# Reading a minibinder interface on a DUF7041 protein

A histidine projects from a helix of the target, an arthropod DUF7041 domain-containing protein, and meets both the first and fourth helices of an 87-residue minibinder. All structures here are computed, so every effect on binding is a prediction rather than a measurement.

Target sequence: MKEPSDSSDGKAVSHFEVSRIAVKVPPFWRENPAIWFLQLESQFITNGIVQDSTKYHTVVASVETEILSQVSDIITSPPNNDMYKTLKKRLINIFSDSEERRLKKLLQDA

Starting binder: SILKKIIKIFLKDFKEIAKEEKDEEVKKIVEELIDELEVMIEEMDDDDSNIEVYREIVQDFWTKMENNEGASPELLLLIFLLVRLLQ

Co-folded model of the target and the binder:
């Protein structure tokens, strides 16, 4: 019996749906990275993902290359410990600062 | 190469898993994967010219581990992420 072919070529979303793993990673949210990480961490909890390094690898595999280029030092020379914690903090700071800076520029340029 | 550095991180993770693993079959598979990753790291050149060979090797370990009921979800995710890295 033949099964029907695929029907969804929607947006590229990093889903790790293998037989016993269902971590669903939405696209990185530049405007609110803190909430994006909360959504991701809910997935880690649901799937029993506990190791800092596993969480790190998940982010690196899921985030666009352009975003990773802004944290390339962590990618090429990761710290010995707290790799995910470091990457998370850095991404939140970079993209939260960028949005604040953009808003400040808009207010200055009347 | 950046690929070699990332693979070294996976290797450290697998070594920690092997030390704590209580399922003998799972432990044996992880130790074999560790041995293969150490060979890959030694043989990798700056061009990553043998990546298709490395991909096939890791995919075989994925298949072997996926069929093992004793493998934890986190171990399976780690191996899958390594497979995706080599795509």
């Amino acid at each position: 019996m033949k099964e029907p072919s695929d029907s969804s070529d929607g947006k590229a979303v990093s889903h790790f749906e293998v037989s016993r793993i269902a971590v669903k990673v939405p696209p990185f949210w530049r405007e609110n990275p803190a909430i994006w990480f909360l959504q991701l961490e809910s997935q880690f909890i649901t799937n029993g993902i506990v190791q800092d390094s596993t969480k790190y690898h998940t982010v690196v595999a899921s985030v666009e290359t352009e975003i990773l280029s802004q944290v390339s030092d962590i990618i090429t020379s990761p710290p010995n410990n707290d790799m995910y914690k470091t990457l998370k903090k850095r991404l939140i700071n970079i993209f939260s600062d960028s949005e604040e800076r953009r808003l400040k520029k808009l207010l200055q340029d009347a | 190469s950046i690929l070699k550095k990332i693979i070294k991180i996976f290797l450290k993770d697998f070594k920690e898993i092997a030390k704590e693993e209580k399922d003998e079959e799972v432990k044996k598979i992880v130790e074999e994967l560790i041995d293969e990753l150490e060979v890959m790291i030694e043989e990798m050149d700056d061009d990553d010219s043998n990546i298709e060979v490395y991909r096939e090797i890791v995919q075989d370990f994925w298949t072997k581990m996926e069929n093992n009921e004793g493998a934890s979800p986190e171990l399976l995710l780690l191996i899958f992420l390594l497979v995706r890295l080599l795509q």

Each mutant carries a replacement in the binder and is compared with the parent sequence, meaning the best design so far.

## The fourth helix and the target's loops

Binder Glu74 lies against target Ile49, Gln51 and Thr54, hydrogen-bonding to Thr54 and the backbone of Val50 and Gln51. Is a colleague right to expect poorer binding from E74Q?

Prediction: Yes, binding weakens. The mutant has no reliably modelled pose, but the loop's backbone plausibly prefers a charged carboxylate to a neutral amide.

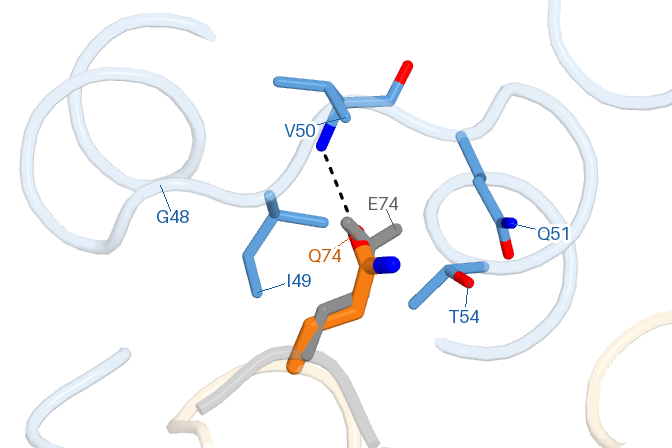
E74Q is shown with the old side chain gray, the new one orange, and target Gly48, Ile49, Val50, Gln51 and Thr54 blue. In every panel, a dashed line is a polar contact in that particular model; the discussion ignores those that don't recur across predictions.

Weaker or stronger in the model: E74K, which puts lysine in place of that loop-binding glutamate?

Prediction: Much weaker. Again the binder's placement is uncertain. Lysine reverses the charge and its side chain cannot accept hydrogen bonds, which may explain the larger loss.

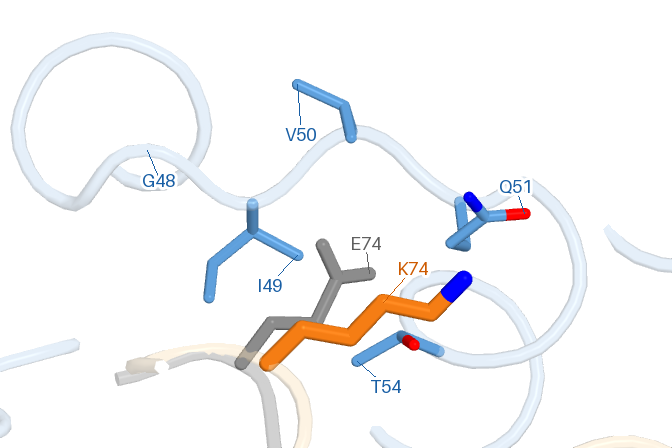
E74K is laid onto the parent's pose beside target Gly48, Ile49, Val50, Gln51 and Thr54.

Binder Phe80 rests against target Phe16 and Val18. Is F80Y expected to weaken or strengthen binding?

Prediction: Neither; it holds steady. Tyrosine keeps the same partners, suggesting that either ring serves, although binder Leu76 loses touch with target Arg20. The parent sequence stays.

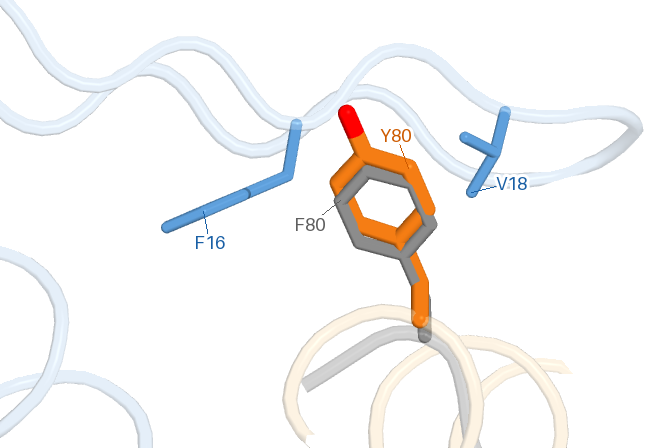
F80Y appears with target Phe16 and Val18.

## The first helix

Binder Ile9 touches target Tyr56, His57, Pro78 and Met83. A colleague expects I9N to bind more poorly; do you agree?

Prediction: No, it binds far more strongly, and I9N enters the parent sequence. Asn9 keeps the Pro78 contact and hydrogen-bonds to the backbone of target Ile75. Elsewhere, binder Leu77 reaches target Val23, and binder Leu81 reaches target Ala61. Satisfying a backbone group may be worth more here than the lost hydrophobic contacts.

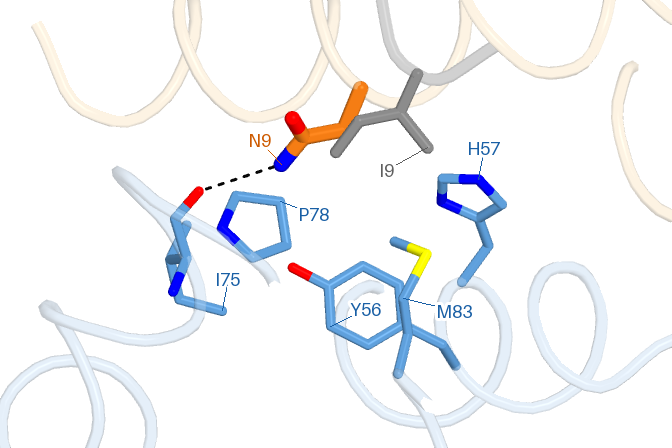
I9N appears with target Tyr56, His57, Ile75, Pro78 and Met83.

Binder Phe10 leans on target His57. Is predicted binding weaker or stronger with F10S?

Prediction: Weaker. Serine hardly reaches the histidine and is probably too small and polar to cover its ring.

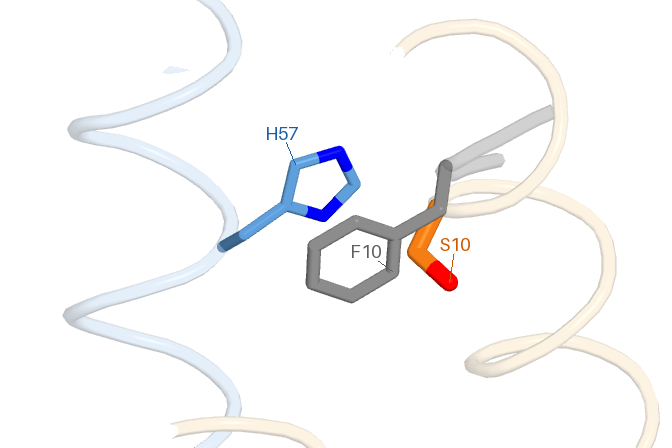
F10S is shown beside target His57.

## The loop before the fourth helix

Binder Glu69 only grazes target Arg20. Does E69Q weaken or strengthen modelled binding?

Prediction: It weakens binding. The backbone of Gln69 hydrogen-bonds to Arg20, but binder Leu77 loses target Val23. Removing a negative charge near the arginine may cost more than the new bond returns.

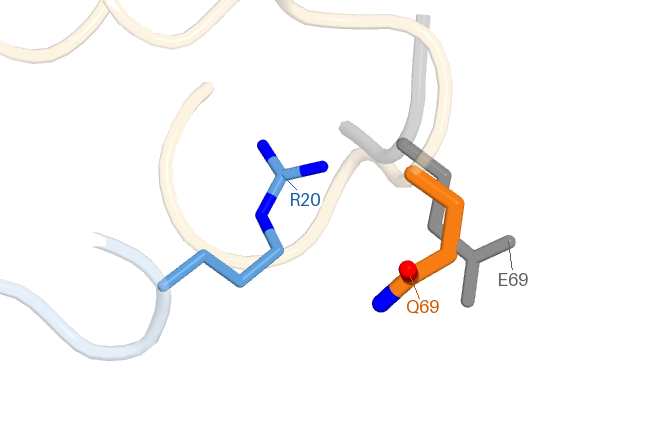
E69Q is shown beside target Arg20.

## Along the fourth helix

Binder Arg84 brushes target Val25, Ala61 and Ser62. Would R84Q bind more poorly, as a colleague predicts?

Prediction: No, binding is comparable, and the parent sequence stays. Gln84 hydrogen-bonds to the backbone of Ala61, while binder Leu77 loses target Val23. These changes may offset each other.

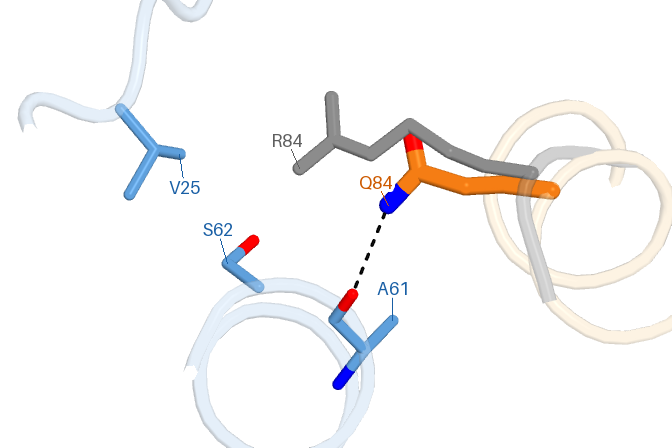
R84Q appears with target Val25, Ala61 and Ser62.

Binder Leu81 sits against target His57, Thr58 and Ala61. Weaker or stronger in the model: the binder with L81A?

Prediction: Stronger, so the parent sequence now carries I9N+L81A. Alanine only skims those residues, but binder Leu77 gains target Phe44, and binder Arg84 settles against target Ala61 and Ser62. Binder Leu78 loses target Thr54. A smaller side chain probably lets the helix seat more comfortably.

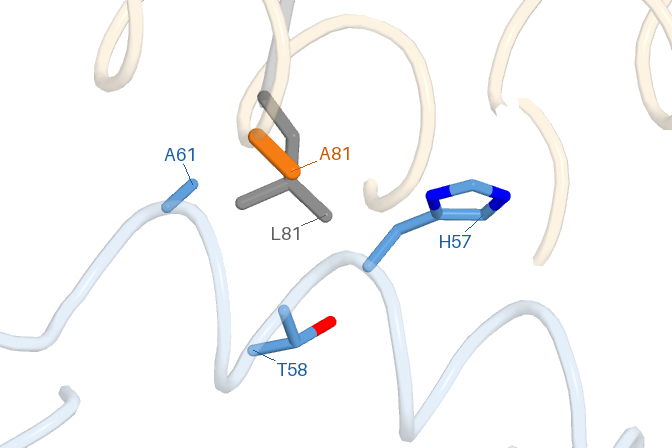
L81A appears with target His57, Thr58 and Ala61.

Binder Glu74 still touches target Ile49, Gln51 and Thr54, bonding to Thr54 and the backbone of Val50 and Gln51. Does E74D weaken or strengthen predicted binding?

Prediction: It strengthens binding, and the parent sequence becomes I9N+E74D+L81A. Aspartate preserves all those interactions. Binder Lys12 gains a hydrogen bond to target Asn80, and binder Glu66 and Ala81 meet target Ser19 and His57, respectively, though binder Asp13 loses its bond to target Ser53. The shorter acid may hold the same site with less flexibility to surrender.

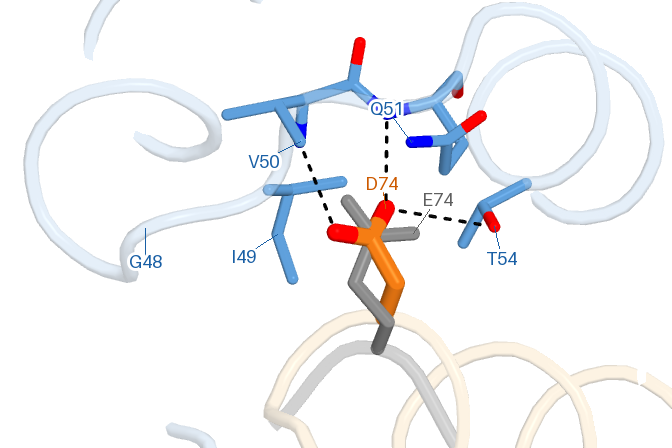
E74D appears with target Gly48, Ile49, Val50, Gln51 and Thr54.

Binder Arg84 now hydrogen-bonds to target Ser62. Is a colleague right to expect poorer binding from R84Q in this setting?

Prediction: No, binding is similar, and arginine stays. Gln84 makes only glancing contact with target Ala61, suggesting that the Ser62 bond adds little.

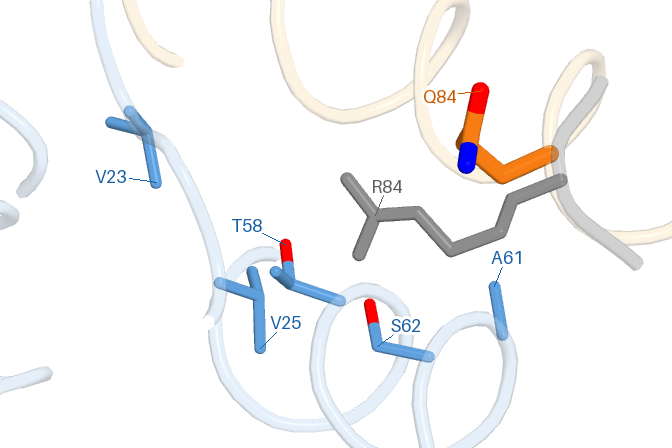
R84Q appears with target Val23, Val25, Thr58, Ala61 and Ser62.

Binder Leu77 nestles among target Ile21, Val23, Phe44, Ile49, Thr54 and Thr58. Would you expect weaker or stronger binding with L77Y?

Prediction: Weaker. Tyrosine keeps Val23, Phe44 and Ile49 and hydrogen-bonds to target Asn47, but gives up Ile21, Thr54 and Thr58. Other binder residues gain contacts with target Val25 and Ser72 and lose some with Ser19, Arg20 and Asn80. The bulky, polar-tipped ring probably fits this largely hydrophobic pocket less well and shifts the binder.

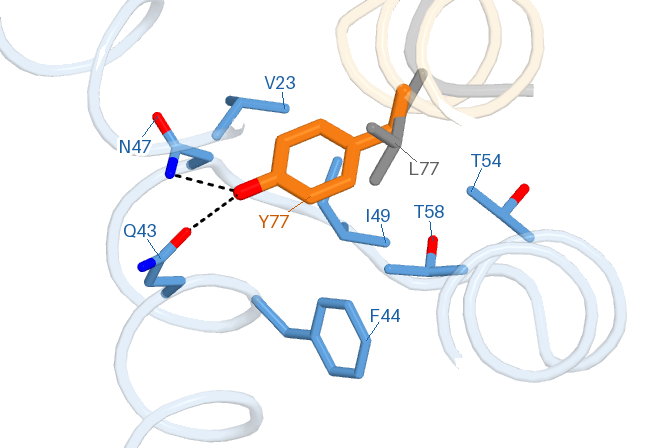
L77Y appears with target Val23, Gln43, Phe44, Asn47, Ile49, Thr54 and Thr58.

Binder Ala81 touches target His57. Does A81H weaken or strengthen computed binding?

Prediction: It weakens binding greatly. The new histidine contacts target Phe16, His57, Thr58 and Ala61 and hydrogen-bonds to Thr58. The binder also gains contacts around target Val18, but its Ile2, Ile6 and Leu76 lose target Ile75, Val60 and Arg20, respectively. Bulk here may wedge the binder out of its preferred seat despite the added contacts.

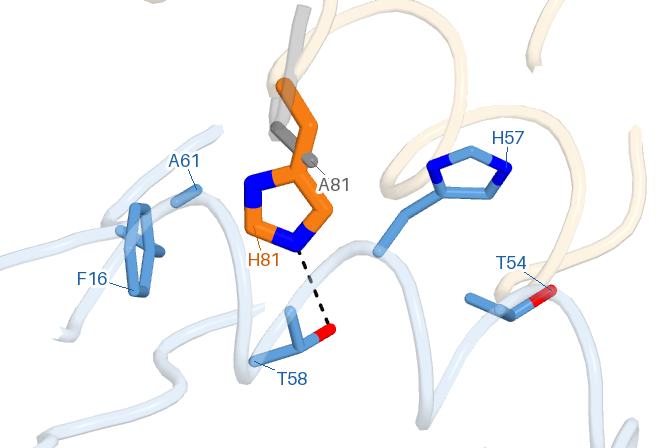
A81H appears with target Phe16, Thr54, His57, Thr58 and Ala61.

## Facing the target's histidine

Binder Phe10 still covers target His57. Do you share a colleague's expectation that F10L binds more poorly?

Prediction: Binding is comparable, and phenylalanine stays. Leucine also rests on His57, so an aromatic ring seems unnecessary. Binder Asp13 regains its hydrogen bond to target Ser53, while those to target Asn80 and Ser62 disappear.

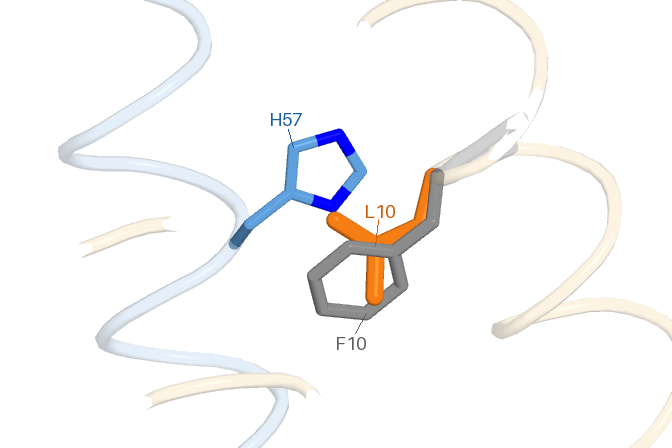
F10L is shown beside target His57.

Weaker or stronger in the model: F10K, which replaces the same ring against target His57?

Prediction: Much weaker. Lysine still touches His57, but binder Glu66 loses its close fit against target Ser19, and binder Arg84 its bond to target Ser62. The contacts alone hardly explain so large a drop; partly burying a positive charge might.

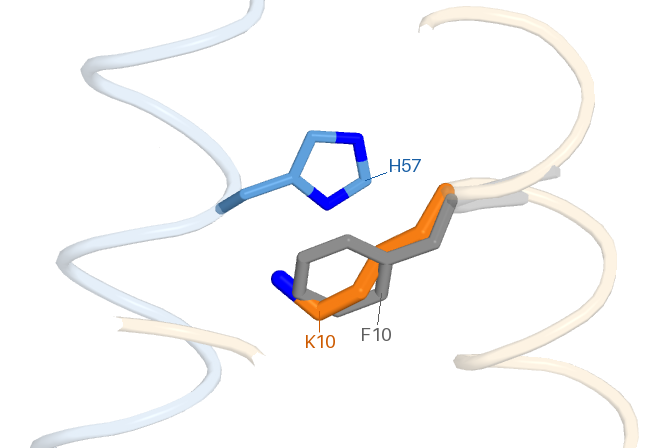
F10K is shown beside target His57.

## The third and fourth helices

Binder Glu66 lies against target Ser19 and hydrogen-bonds to its backbone. Is E66Q predicted to weaken or strengthen binding?

Prediction: Neither, so glutamate stays. Gln66 instead touches target Arg20 and bonds to it through its own backbone, apparently an even exchange.

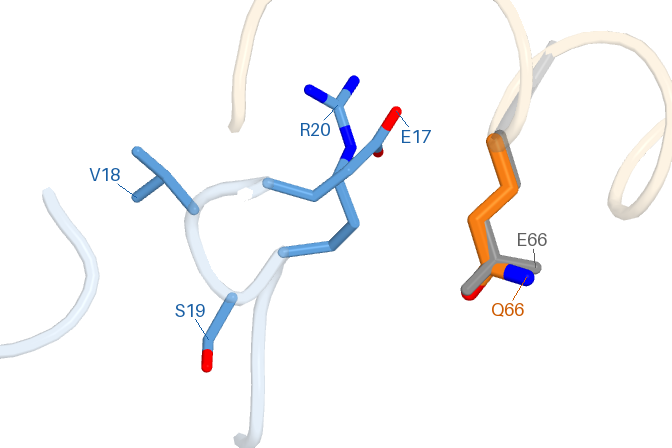
E66Q appears with target Glu17, Val18, Ser19 and Arg20.

Binder Leu78 contacts target Thr54 and His57. Is it true, as a colleague predicts, that L78T binds more poorly?

Prediction: No, binding is about the same, and leucine stays. Threonine keeps His57 and hydrogen-bonds to Thr54, perhaps compensating for contacts lost elsewhere with target Ser19 and Ser62.

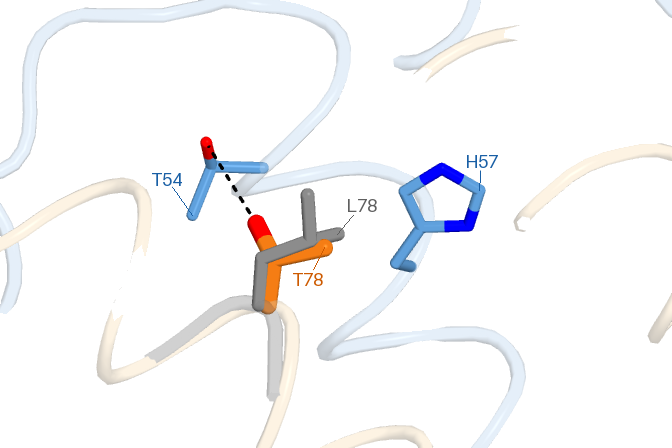
L78T appears with target Thr54 and His57.

## The whole interface

The best design is I9N+E74D+L81A. Its interface is confidently modelled, and it is predicted to bind far better than the starting binder.

Final binder: SILKKIIKNFLKDFKEIAKEEKDEEVKKIVEELIDELEVMIEEMDDDDSNIEVYREIVQDFWTKMENNEGASPDLLLLIFALVRLLQ

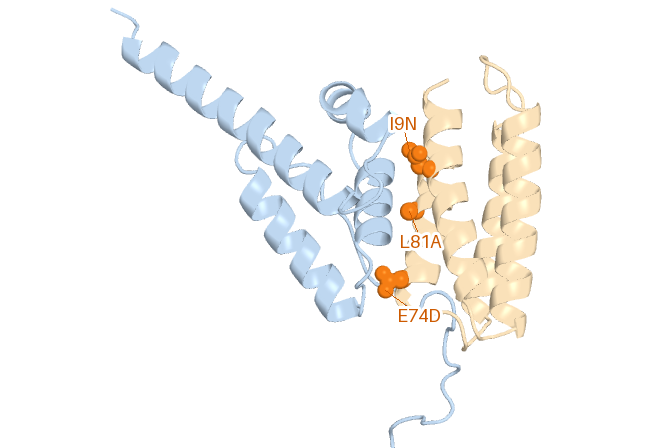
The final complex shows the target in pale blue and the binder in pale orange, with the side chains of I9N+E74D+L81A as orange spheres.

On the binder's first helix, the predictions favor asparagine at position 9, bonding to the backbone of target Ile75. Position 10 calls for a hydrophobic side chain over target His57, with phenylalanine or leucine preferred to serine and especially lysine.

On the fourth helix, they favor an acid at position 74, preferably aspartate, facing target Thr54 and the backbone of Val50 and Gln51. Leucine at 77 suits the pocket around target Phe44, and a small alanine suits 81. In the preceding loop, they favor keeping Glu69 near target Arg20.

Binder positions 66, 78, 80 and 84 tolerate the replacements tried. The predictions argue against neutralizing position 69, neutralizing or reversing the charge at 74, and putting bulky polar rings at 77 or 81.